# Side-chain changes in a minibinder against a polyprenyl synthetase family protein

Target, a polyprenyl synthetase family protein from *Streptomyces triticiradicis*: MPGCLVVRYDGELRSYAGALGIANQIHDDWLDLFGDPAALGKSPGSDVRSGRRSYALAALLASADETERKVLEGALGDPDCGDETLRRIRRIARTHGIDRTLRTEADRHARRAAAQAATWHGRWRKQAVEFFEHLPAWSVTRDR

Starting binder, 67 residues: MSEERDEALKRIFKRANKWIKKEAEKLEEKLEKLKDSDDEDAIEEALEAFLERLEDFADKMADELLQ

The two are predicted to dock like this:
């Protein structure tokens, strides 16, 4: 029945787009704090300076001890936050494994999107399915 | 090197994500407008048009990545 197929594709497309979007948001948040400044074309730490509660900063605030939290709270929202303070924040985050945790979560959502696309094999041309199947992994391994 | 590929991937991912959401919205709207009409031919036509657009989009994005 054609209406059932439309409902199924609508749900599958939304599932794919949702997982892909979450994976990329986590990846962008990772790049902002941990990315290579040369590849980014800018200094990292824009989320710290603006005070935006990214995935990275929320996870970090949840893990930080009292001393570390004072450093973070003093820096959050300060547009003049210096490089030394940002290096301290990155070190604190790496000590708590925040960089690794965000990688794992971005990869998990990217795999969810790829798994949704894999169900499209046999229904569309192989090359089209492969594009959607591979895009999530490509999008969370870019360095900018 | 990989710098140009990663820049292309950033553009391609954003286009694909936005495009897919827009296509999901189109399907939802079409179903909503047709659910009471029992016009199976119009629904089937919309599905076939969607599938054709999807394959064309994937081809275009894959071609752009290979440049």

The site was largely helical. Its hydrophobic surface included target Y9, L13, L20, W124, F131, F132 and W138, accompanied by polar N24 and D28 and the loop arginines R125, R142 and R144. The binder lay against it with two helices.

All structures were computed, and every effect on binding was judged from a predicted interface rather than measured. Each design was made from, and compared with, the best so far, termed the reference. The starting binder was the first reference.

## Design 1: I43V and E55W

Both changes lay in binder helix 2, where I43 touched target P2, and E55 contacted target A128 and held target R125 through a salt bridge and backbone hydrogen bonds. With I43V and E55W, the complex was predicted to be less stable. No reliable pose emerged. Losing the salt bridge may have mattered, but the changes were not separated.

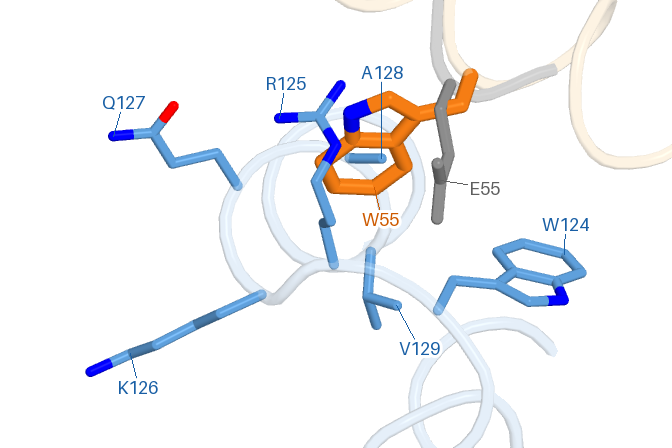
E55W overlaid on the reference pose near target W124, R125 and A128, with the old side chain gray, the new one orange and target residues blue. In every panel, a dashed line is a polar contact in that particular model; the text counts only contacts that most of the models share.

## Design 2: A24E

A24, in binder helix 1, rested against target L13. In the A24E variant, the modelled interaction was weakened, and the binder could not be placed with confidence. A longer, charged side chain probably suited this hydrophobic contact poorly.

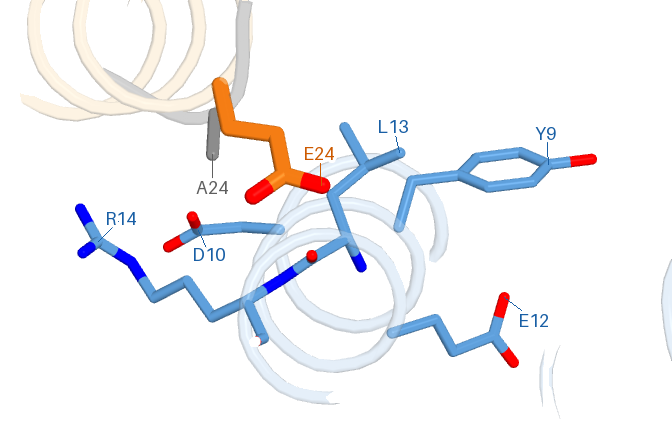
A24E overlaid on the reference pose near target D10, L13 and R14.

## Design 3: E55R

E55R reversed the charge of the binder glutamate paired with target R125. The variant was predicted to engage the target less strongly than the reference did. Its placement was uncertain, but an attraction had presumably become a repulsion between arginines.

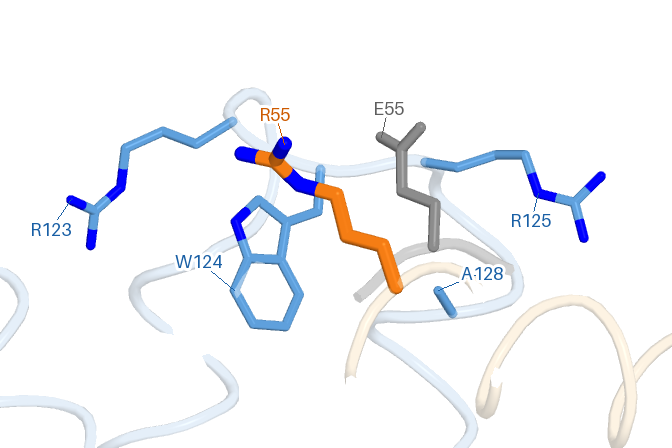
E55R with target R123, W124, R125 and A128.

## Design 4: I20L and A24Y

In binder helix 1, I20 sat among target L13, Y16, A17 and F132, while A24 also met target L13. The prediction flagged I20L with A24Y as probably looser than the reference, with no dependable pose. Tyrosine may have been too large, or leucine the wrong shape for the space that isoleucine filled.

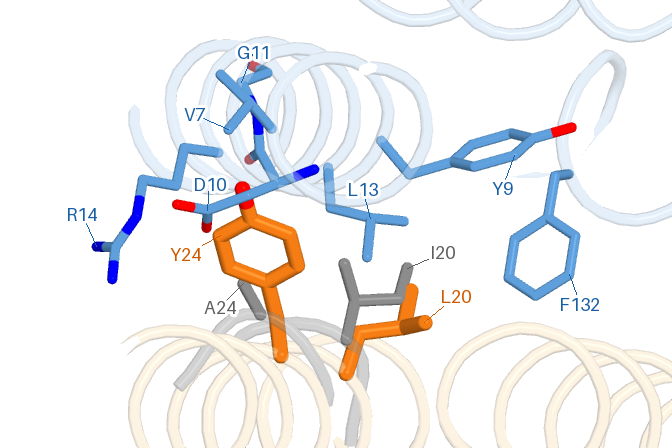
I20L and A24Y overlaid on the reference pose near target Y9, L13, R14 and F132.

## Design 5: F13Y

F13Y added a hydroxyl to a ring in binder helix 1 that contacted target L20, N24 and S139. Predicted binding was greatly improved, and this design became the reference. Y13 donated or accepted a hydrogen bond with target D28 and lay against target N24, L135, S139 and R142. Binder I12 also gained contact with target L135, and binder N17 with target A17. Tyrosine probably suited this partly polar patch by keeping the ring's packing while reaching a carboxylate.

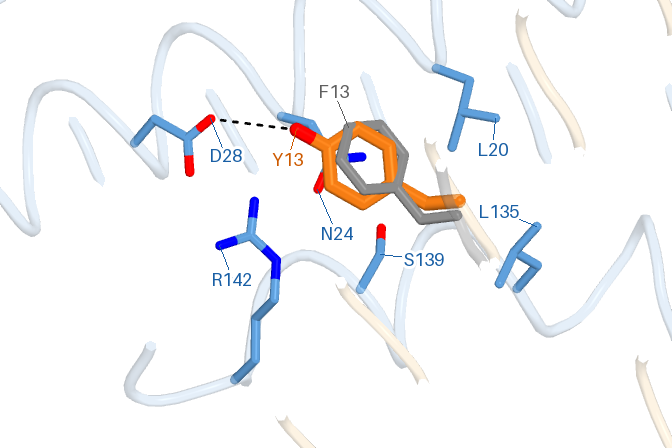
F13Y with target L20, N24, D28, L135, S139 and R142.

## Design 6: L54F

L54, in binder helix 2, touched target W124 and F132. L54F was predicted to strengthen binding and was carried forward with Y13. The ring kept those partners and reached target W120 and A128, suggesting that it filled the aromatic pocket more completely. Binder W19 also met target F132, although binder E55 lost its hydrogen bond to the backbone of target R125.

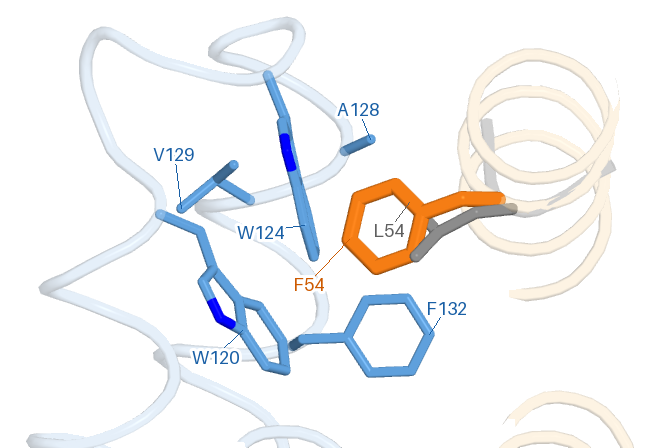
L54F with target W120, W124, A128 and F132.

## Design 7: A58Y

A58, a turn further along binder helix 2, faced target A128, F131 and F132. With A58Y, the complex was expected to be far less stable. The tyrosine added contacts with target R125 and Q127 and hydrogen bonds to the backbone of target Q127 and A128, but the binder adopted a different pose. The original arrangement probably had no room for the ring.

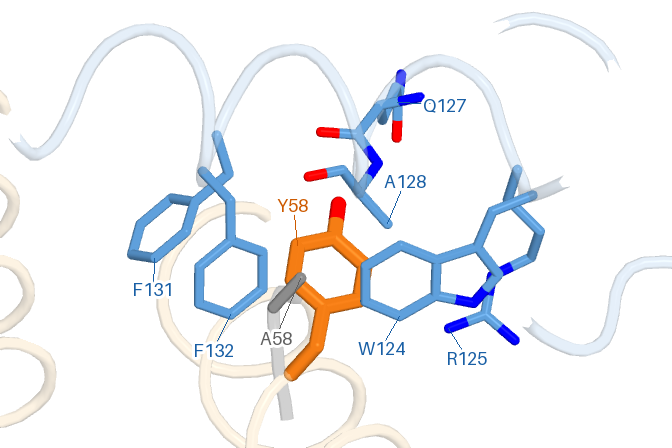
A58Y with target R125, Q127, A128, F131 and F132.

## Design 8: F54W

Binder F54 lay among target W120, W124, A128 and F132. In the F54W variant, the computed interaction was greatly weakened. Tryptophan exchanged target A128 for L13. Despite some gains elsewhere, binder N17, W19 and A24 lost contact with target L20, F132 and L13, respectively. The pocket apparently preferred phenylalanine to leucine but could not take an indole without disturbing helix 1.

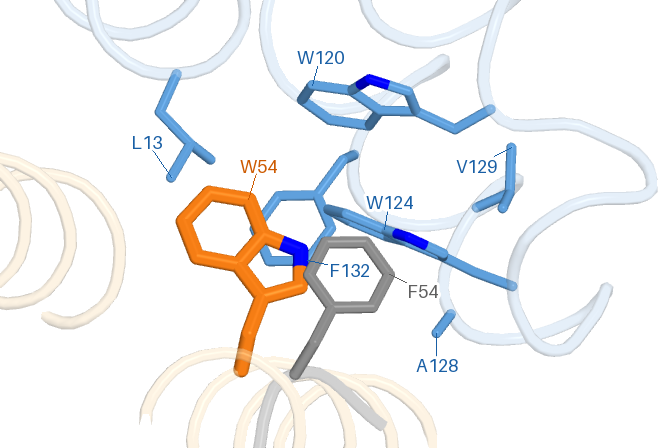
F54W with target L13, W120, W124 and F132.

## Design 9: K21L

K21, in binder helix 1, touched target A17. The K21L variant was predicted to engage the target about as strongly as the reference did, and was not retained. Leucine made the same contact, suggesting that the lysine's charge contributed little.

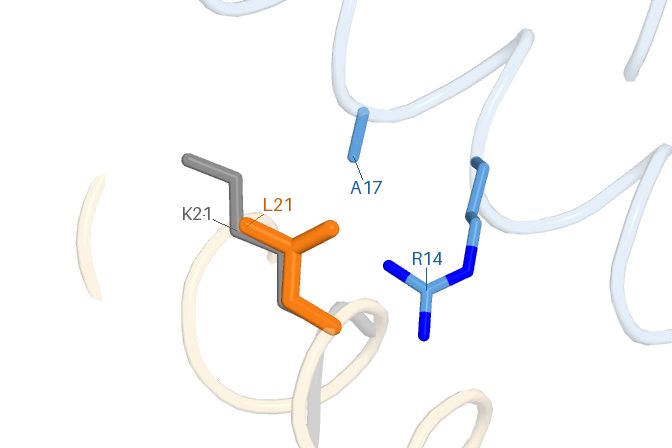
K21L with target R14 and A17.

## Design 10: W19I and I20W

Binder W19 and I20 both contacted target F132, with I20 also reaching target L13, Y16 and A17. Swapping them through W19I and I20W was predicted to give a far looser complex. No pose was well defined. Tryptophan may have overfilled the space at position 20, though removing the ring at 19 could also have contributed.

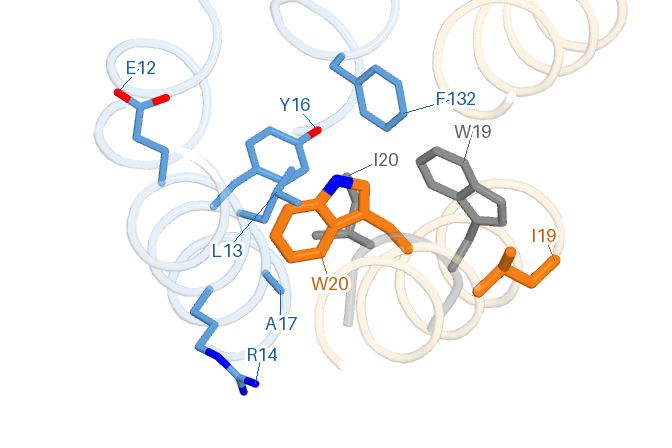
W19I and I20W overlaid on the reference pose near target L13, Y16, A17 and F132.

## Design 11: N17I

N17, in binder helix 1, lay against target A17 and L20. Modelled binding was severely impaired by N17I, and the binder's position was unresolved. The contacts did not explain this, since both partners were hydrophobic.

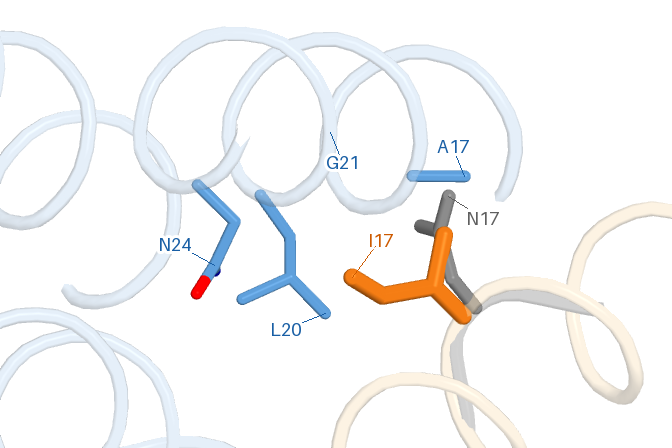
N17I overlaid on the reference pose near target A17, L20, G21 and N24.

## Design 12: E55Q

E55Q replaced the binder acid paired with target R125 by a neutral amide of similar size. The change was expected to weaken binding greatly. Glutamine still touched the arginine but formed no salt bridge. Together with the tryptophan and arginine variants, this pointed to a need for negative charge.

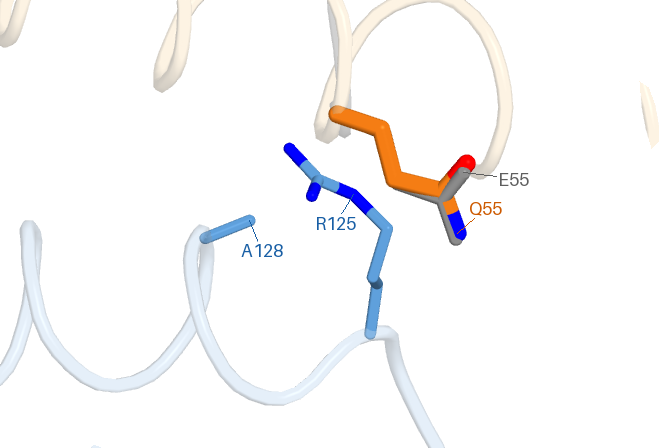
E55Q with target R125 and A128.

## Design 13: D6K

D6, early in binder helix 1, touched target R142 and R144 and hydrogen-bonded to the backbone of target D143, despite their like charges. With D6K, the complex was predicted to be much less stable, and no reliable pose was found. Repulsion from the arginines probably outweighed any attraction to the target aspartate.

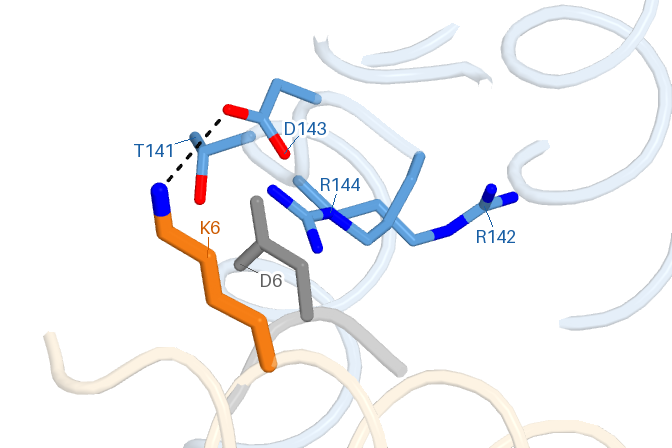
D6K with target T141, R142, D143 and R144.

## Design 14: A16R and K21N

In binder helix 1, A16 only grazed target F132 and L135, while K21 touched target A17. In the variant with A16R and K21N, the modelled interaction was greatly weakened and the pose uncertain. A bulky charge facing hydrophobic residues was a plausible cause, although K21N could not be excluded.

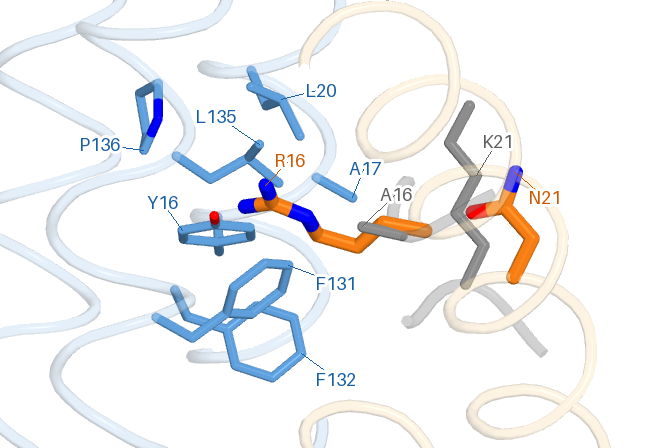
A16R and K21N overlaid on the reference pose near target A17, F131, F132 and L135.

## Design 15: Y13F and I20V

Y13F removed the binder hydroxyl bonded to target D28, and I20V shortened the side chain among target L13, Y16, A17 and F132. The variant was predicted to engage the target far less strongly than the reference did. Both residues kept their packing partners, but the hydrogen bond disappeared. This agreed with the effect of F13Y alone, though valine may also have packed less snugly.

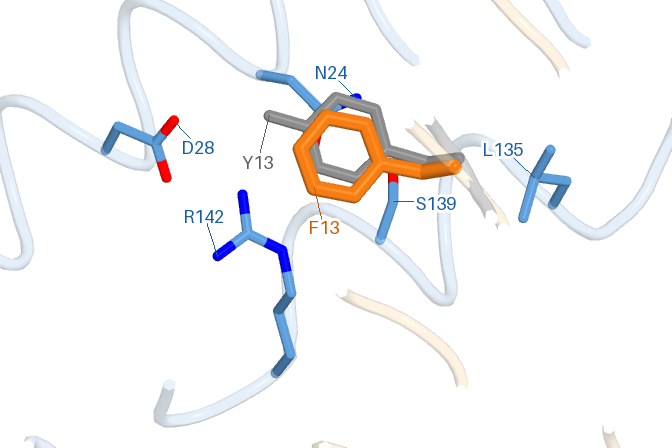
Y13F with target N24, D28, L135, S139 and R142.

## Design 16: K10A and W19F

In binder helix 1, K10 hydrogen-bonded to the backbone of target R144, and W19 touched target F132. Predicted binding was improved by K10A with W19F, and both entered the reference. A10 only brushed target R142 and R144, F19 kept target F132, and binder Y13 lost contact with target L135. Removing a positive charge beside the arginines may have helped, as may the smaller ring, but neither was tested alone.

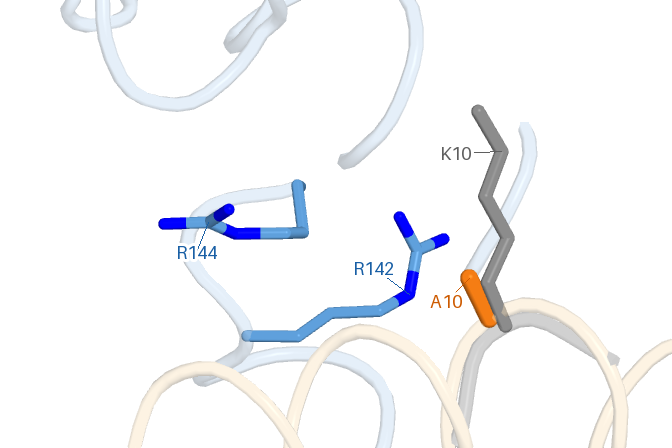
K10A with target R142 and R144.

## Design 17: L51V

L51, in binder helix 2, rested on target W124. L51V was expected to leave binding about unchanged, and the reference was kept. Valine preserved the contact, which apparently tolerated a shorter side chain, and binder E55 regained its hydrogen bond to the backbone of target R125.

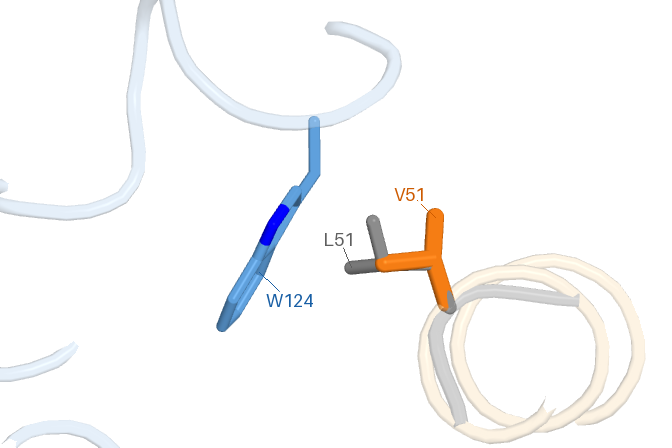
L51V with target W124.

## Final design and target preferences

Design 16 was the best overall. It carried K10A, F13Y, W19F and L54F, had a confidently modelled interface, and was predicted to bind far better than the starting binder.

Final sequence: MSEERDEALARIYKRANKFIKKEAEKLEEKLEKLKDSDDEDAIEEALEAFLERFEDFADKMADELLQ

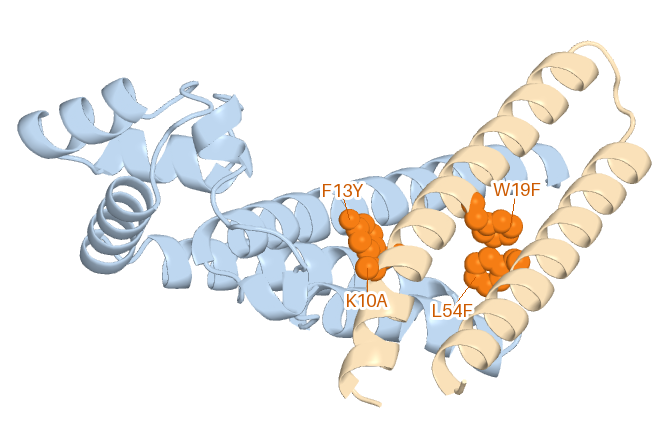
The final complex, with the target pale blue, the binder pale orange and side chains differing from the start as orange spheres.

The predictions favored a closely fitted hydrophobic core supported by specific polar contacts. The clearest preferences were tyrosine at binder position 13, bonded to target D28; phenylalanine at 54, among target W120, W124 and F132; and glutamate at 55, paired with target R125. Near target R142 and R144, they favored aspartate over lysine at binder position 6. Alanine at 10 and phenylalanine at 19 were favored as a pair.

The predictions also supported keeping binder A24 and A58 small and retaining N17, with less direct support for A16 and I20, which changed only in combination. Binder positions 21 and 51 tolerated the aliphatic replacements tried. The changes to avoid, by these predictions, were positive charge facing the target's arginines, loss of the acid at 55, and oversized side chains in the core, even when they made new contacts.